Client: The target is the NIF system FeS cluster assembly NifU C-terminal domain-containing protein from Eubacteriales.

Target sequence: MLDRIEEVLEDKVRPNLALHGGNIRSLDCKDGVYRFQLTGQCAGCPSAMLTTENLIRSALLESIPELKDVVLVGGVSQELLDQAKAILRGERPCGSE

Starting binder: SSMNDIARDFVKTLRGIVNGALSKEEGRKGLRKVVRAVDATDNKELKDLKQELLINMPRLKKKYGAEIFEGLP

Structure prediction before any mutation:
Amino acid sequence: MLDRIEEVLEDKVRPNLALHGGNIRSLDCKDGVYRFQLTGQCAGCPSAMLTTENLIRSALLESIPELKDVVLVGGVSQELLDQAKAILRGERPCGSE
Amino acid sequence: SSMNDIARDFVKTLRGIVNGALSKEEGRKGLRKVVRAVDATDNKELKDLKQELLINMPRLKKKYGAEIFEGLP
């Protein structure tokens, strides 16, 4: 699976990323879920990360029907980050004090 | 050993402190462990969580006890 994914990235994704000084690092593909990181100039810009994730998602899911999902690993689940921040900020659950 | 595991431990420890499930000593030990794990990484999102903890620390100390938050790296 990763070999096919890397071929699609070379053909359809990496040329565009290289124009902006960015690249992509594959982490794994388990149970049909491909996980990756952005490197270079793309890694520090949230709007570029969102646009690039959408490009990568479209290219891979269109080219590899067996693939169920792609995940840009920013390091941590947004849900976990939101939960931690809510507790730290003293935010209350609905219906409880 | 993933970044998500560290974040999960962070949430679990914080919940245990604010809901009283952890003693003050258990809370202190758990918090030191997760902060050390964050410091051992170069992950931006986890470092931001540590910063959020530090920003809110005066309020957290007042509400849950200063001893829980003592000695953080």

All structures and binding effects here are predictions from scoring modelled interfaces, not measurements.

What does p.Lys44Pro + p.Glu45Phe + p.Asn56Gln do in the binder's third helix?

Consultant: Lys44 has no steady contact, Glu45 touches target Val76 and Leu81, and Asn56 meets target Leu88. The design is superior by the score and becomes the parent for further mutations. Phe45 keeps both contacts and adds target Pro46, Met49, Leu50, Leu72 and Gly75. Pro44 reaches target Met49, and Gln56 adds target Arg89. Binder Asn43 gains a hydrogen bond to the backbone of target Gly74, and binder Asp48 a salt bridge to target Lys85. A ring probably suits this nonpolar patch better than a carboxylate, though its effect is not isolated.

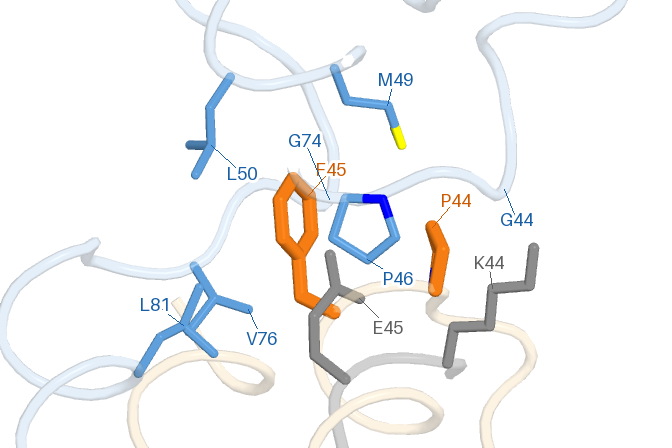
Mutations p.Glu45Phe + p.Lys44Pro near target Pro46, Met49 and Val76, with old side chains gray, new ones orange and target residues blue. Here and below, any dashes link polar atoms that lie close in one sampled model; some don't hold up in repeat predictions, and the text doesn't count them.

Client: What about p.Arg15Ile + p.Val18Leu + p.Glu52Lys?

Consultant: Arg15 and Val18, in the first helix, rest on target Ile87; Glu52 touches target Leu88 and forms a salt bridge with target Arg89. The combination is predicted to be strongly deleterious, so the parent stays. No reliable binding pose emerges, perhaps because lysine turns attraction to the arginine into repulsion.

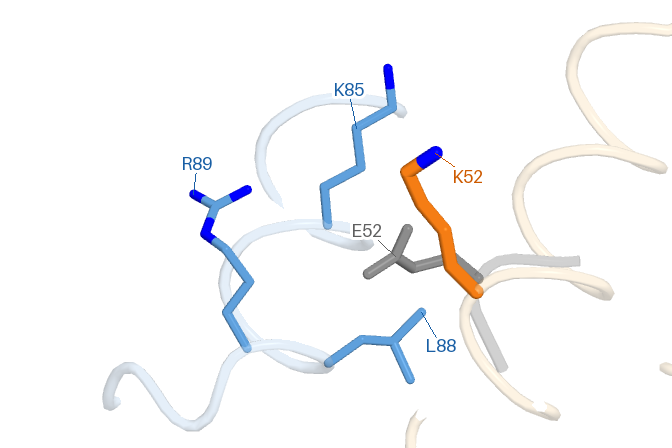
Mutation p.Glu52Lys beside target Lys85, Leu88 and Arg89.

Client: And p.Leu14Glu + p.Arg15Val + p.Gln56Tyr?

Consultant: Leu14 lies against target Ala84, Ile87 and Leu88, Arg15 against target Ile87, and Gln56 against target Leu88 and Arg89. This design is inferior by the score. Glu14 and Tyr56 keep those neighbours, while Val15 only grazes its partner. Placing glutamate among nonpolar side chains is a likely cost.

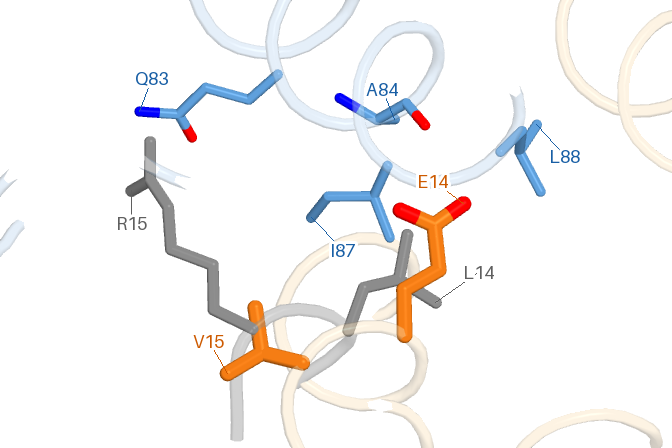
Mutations p.Leu14Glu + p.Arg15Val with target Ala84, Ile87 and Leu88.

Client: How does p.Asn4Glu + p.Phe45Glu + p.Leu53Phe + p.Arg59Lys fare?

Consultant: Asn4 touches target Leu80 and hydrogen-bonds to the backbone of target Ser77. Phe45 covers the nonpolar patch, Leu53 touches target Leu88, and Arg59 bonds to that leucine's backbone. The set is predicted to be deleterious. Its pose is uncertain, but losing the Phe45 ring is a plausible cause.

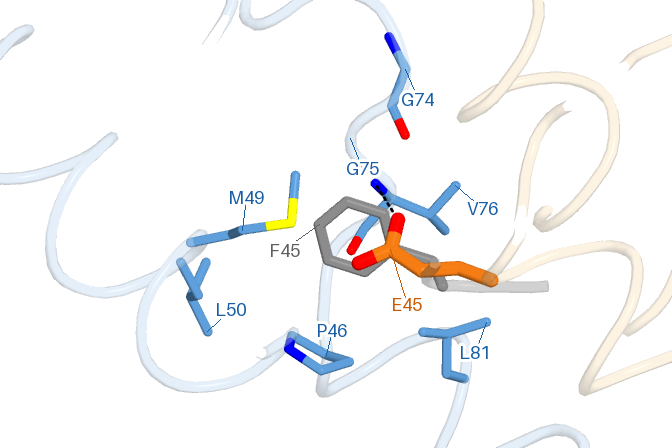
Mutation p.Phe45Glu among target Pro46, Met49, Leu50 and Val76.

Client: What happens with p.Asn4Ser + p.Leu49Ile?

Consultant: Asn4 contacts target Ser77 and Leu80, and Leu49 contacts target Leu81, Ala84 and Lys85. Far superior by the score, this becomes the parent. Ser4 only brushes the target, Ile49 keeps target Leu81 and Ala84, and binder Glu52 picks up target Lys85. Isoleucine's branching may fit better, but the contacts do not explain so large a gain.

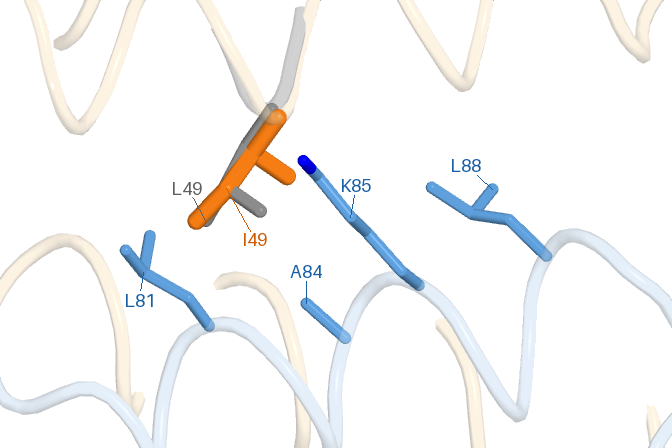
Mutation p.Leu49Ile facing target Leu81, Ala84 and Lys85.

Client: And p.Val11Phe + p.Phe45Tyr + p.Ile49Val?

Consultant: Val11 meets target Gln83 and Ala84, Phe45 the nonpolar patch, and Ile49 target Leu81 and Ala84. These mutations are predicted to be strongly deleterious, leaving no dependable pose. Phe11 might crowd the target helix, Tyr45 might bury a hydroxyl, and Val49 might leave a gap.

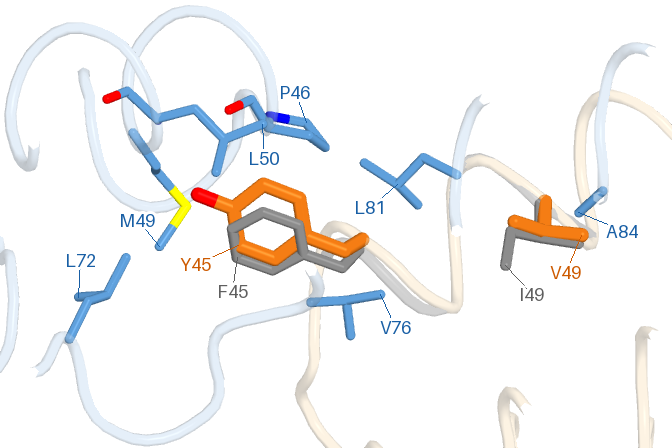
Mutations p.Phe45Tyr + p.Ile49Val, overlaid on the parent's pose, near target Met49, Leu72 and Leu81.

Client: What of p.Ala7Leu + p.Leu14Trp in the first helix?

Consultant: Ala7 sits against target Val76 and Leu80, and Leu14 against target Leu88. By the score, the design is far inferior. Its placement is unresolved; both side chains grow, possibly beyond the room available.

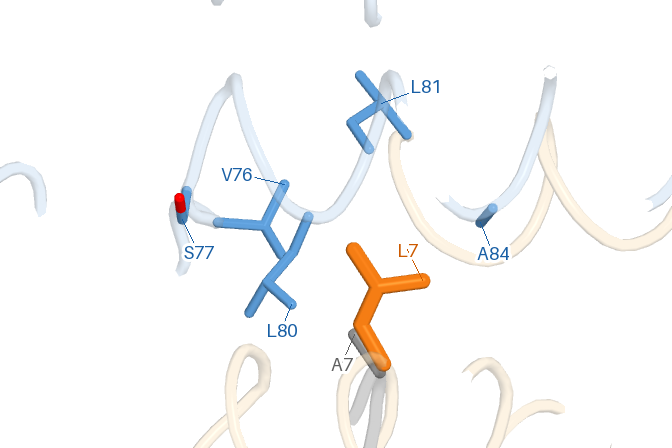
Mutation p.Ala7Leu beside target Val76, Leu80 and Leu81.

Client: How about p.Val11Ser + p.Arg15Lys + p.Arg32Gln + p.Leu53Phe?

Consultant: Val11 touches target Gln83 and Ala84, Arg15 target Ile87, and Leu53 target Leu88; Arg32, in the second helix, has no steady partner. The set is predicted to be beneficial and gives the new parent. Ser11 makes only glancing contact, Lys15 and Phe53 keep their partners, and Gln32 still has none. Phe53 may cover the leucine better, but it also appears in an inferior design, so credit is uncertain.

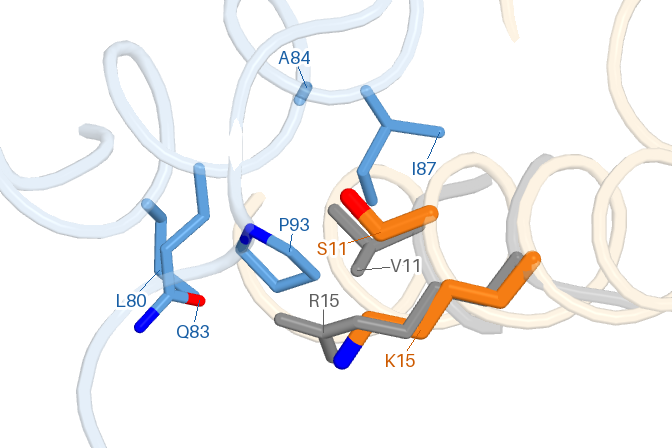
Mutations p.Val11Ser + p.Arg15Lys near target Gln83, Ala84 and Ile87.

Client: What does p.Glu52Tyr + p.Leu60Ile do?

Consultant: Glu52 lies along target Lys85 and Leu88 and pairs with target Arg89; Leu60 skims target Leu88. The result is far inferior by the score, with no trustworthy pose. As with lysine at 52, losing the salt bridge may matter.

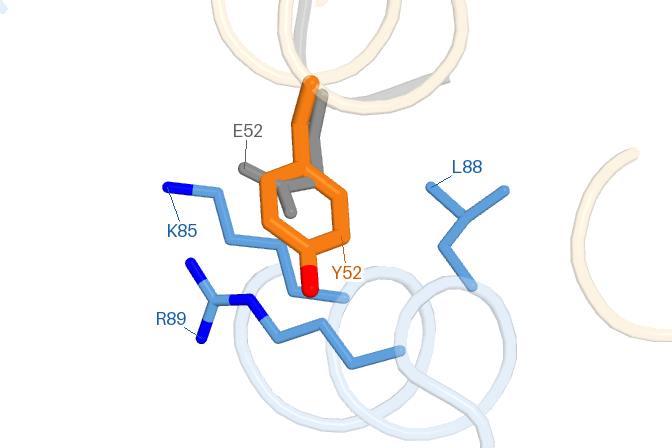
Mutation p.Glu52Tyr, overlaid on the parent's pose, with target Lys85, Leu88 and Arg89.

Client: And p.Ile49Glu + p.Leu60Tyr?

Consultant: Ile49 rests on target Leu81 and Ala84, while Leu60 hardly reaches target Leu88. This pair is predicted to be strongly deleterious. The new contacts are uncertain, but burying a charge at 49 would probably be costly.

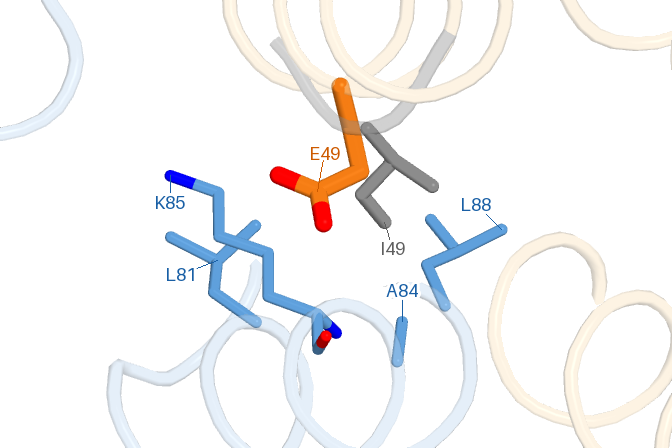
Mutation p.Ile49Glu, overlaid on the parent's pose, facing target Leu81 and Ala84.

Client: What about p.Arg8Lys + p.Asn43Arg + p.Ile49Val + p.Leu60Phe?

Consultant: Arg8 touches target Leu80, and the loop residue Asn43 bonds to target Gly74; Ile49 and Leu60 sit as before. The design is far inferior by the score and lacks a settled pose. Arginine may be too long for the loop's hydrogen bond, and valine too small at 49.

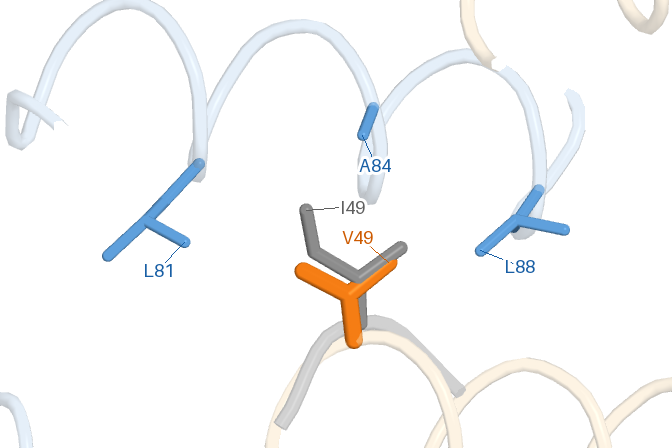
Mutation p.Ile49Val, overlaid on the parent's pose, near target Leu81, Ala84 and Leu88.

Client: How does p.Pro44Ile + p.Arg59Thr compare?

Consultant: Pro44 touches target Gly44 and Met49, and Arg59 hydrogen-bonds to the backbone of target Leu88. The pair is predicted to be deleterious. Ile44 meets target Pro46 and Met49, while Thr59 has no steady contact. Threonine is probably too short for the bond, and proline may better suit the helix's start.

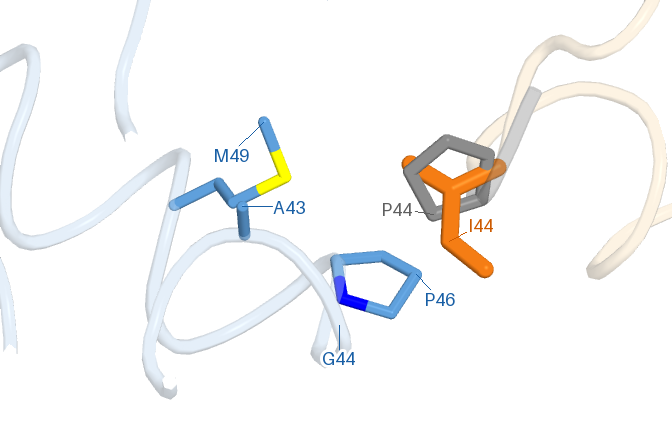
Mutation p.Pro44Ile beside target Gly44, Pro46 and Met49.

Client: And p.Leu14Phe + p.Asn43Phe + p.Phe45Met + p.Ile49Phe?

Consultant: Leu14 contacts target Ile87 and Leu88, Asn43 target Gly74, Phe45 the nonpolar patch, and Ile49 target Leu81 and Ala84. This is far inferior by the score, and the binder shifts. Phe14 retains only target Leu88, while Phe43 moves to target Arg57 and Asp69. Met45 makes a backbone hydrogen bond with that aspartate and touches target Val71, Gln78 and Leu81. Phe49 adds target Lys85 and Leu88. The new contacts apparently cannot make up for leaving most of the patch.

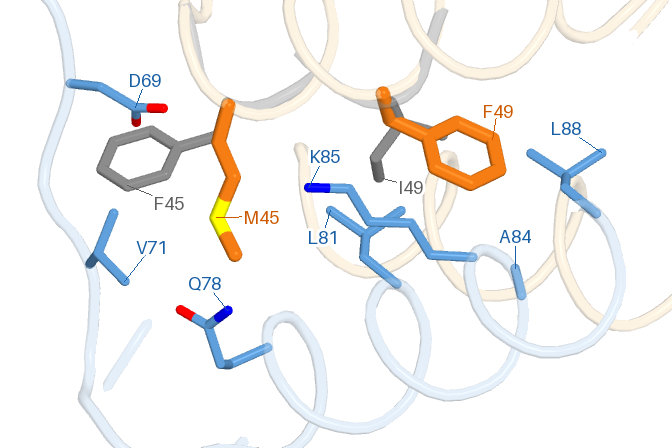
Mutations p.Phe45Met + p.Ile49Phe, with the parent overlaid on the new pose, near target Asp69, Val71 and Leu81.

Client: What happens with p.Ser23Thr + p.Lys33Arg + p.Lys62Glu?

Consultant: These sit in a loop, the second helix and the third helix, without steady target contact. Together they are predicted to be strongly deleterious. The replacements gain no partners; binder Ala7 regains target Leu80, and binder Pro44 loses target Gly44. These small changes do not explain the result.

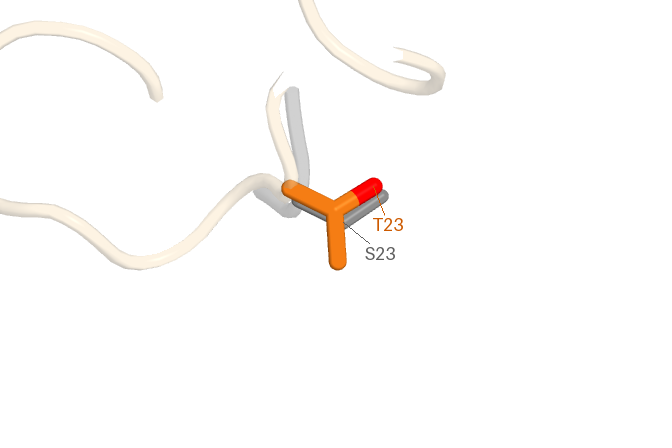
Mutation p.Ser23Thr, with no target residue close enough to draw.

Client: What of p.Leu14Phe + p.Lys15Gln?

Consultant: Both original residues touch target Ile87, and Leu14 also meets target Leu88. The design is far inferior by the score, with no reliable placement. Like tryptophan, phenylalanine may be too bulky at 14.

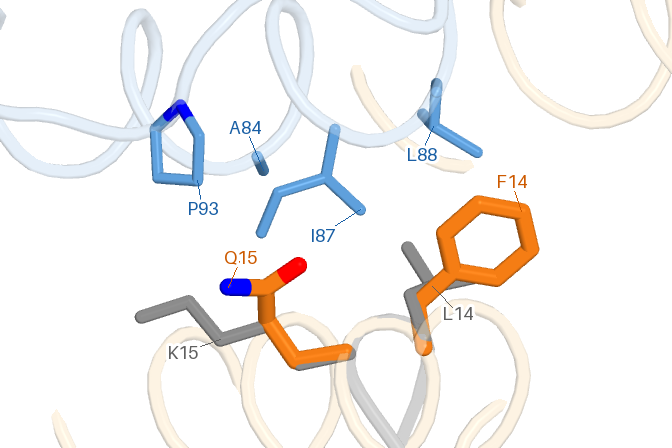
Mutations p.Leu14Phe + p.Lys15Gln, overlaid on the parent's pose, near target Ile87 and Leu88.

Client: And p.Asn43Gln + p.Leu60Pro?

Consultant: Asn43 bonds to the backbone of target Gly74, and Leu60 grazes target Leu88. The pair is predicted to be strongly deleterious, and the pose is unresolved. Glutamine's extra length could misplace the bond, while proline could break the helix.

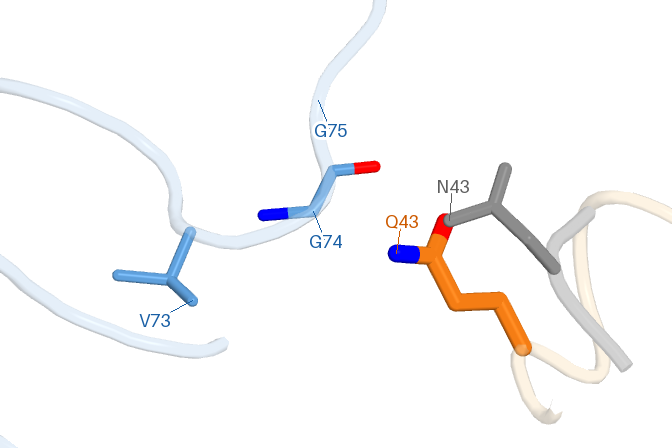
Mutation p.Asn43Gln, overlaid on the parent's pose, beside target Val73, Gly74 and Gly75.

Client: Which design is best overall?

Consultant: The one carrying p.Asn4Ser + p.Val11Ser + p.Arg15Lys + p.Arg32Gln + p.Lys44Pro + p.Glu45Phe + p.Leu49Ile + p.Leu53Phe + p.Asn56Gln. It is far superior to the start by the score, with a confidently predicted interface.

Its sequence: SSMSDIARDFSKTLKGIVNGALSKEEGRKGLQKVVRAVDATDNPFLKDIKQEFLIQMPRLKKKYGAEIFEGLP

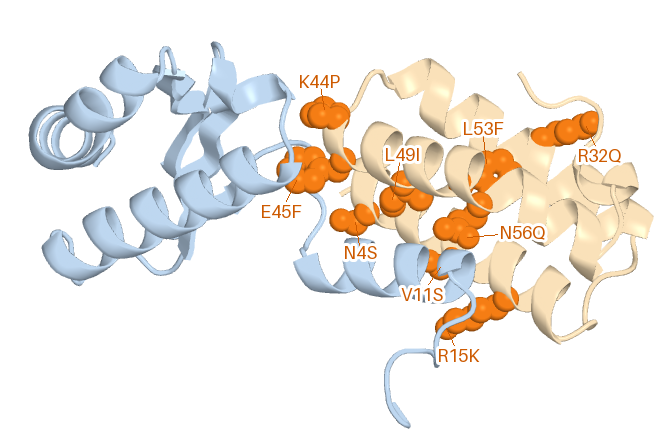
The whole complex, with the target pale blue, the binder pale orange and side chains that differ from the start as orange spheres.

Client: So what does this target want from a binder?

Consultant: The predictions favor a nonpolar centre on the binder: Phe45 on the patch around target Met49 and Val76, Pro44 beside it, Ile49 against target Leu81 and Ala84, and Leu14 and Phe53 on target Leu88. Around it, they favor acidic residues at binder positions 48 and 52 for target Lys85 and Arg89, with binder Asn43 and Arg59 hydrogen-bonding to the target backbone.

They disfavor designs with glutamate at binder positions 14, 45 or 49, added bulk at 7, 11 or 14, or no acid at 52. Every mutation comes with others, so each preference remains an inference.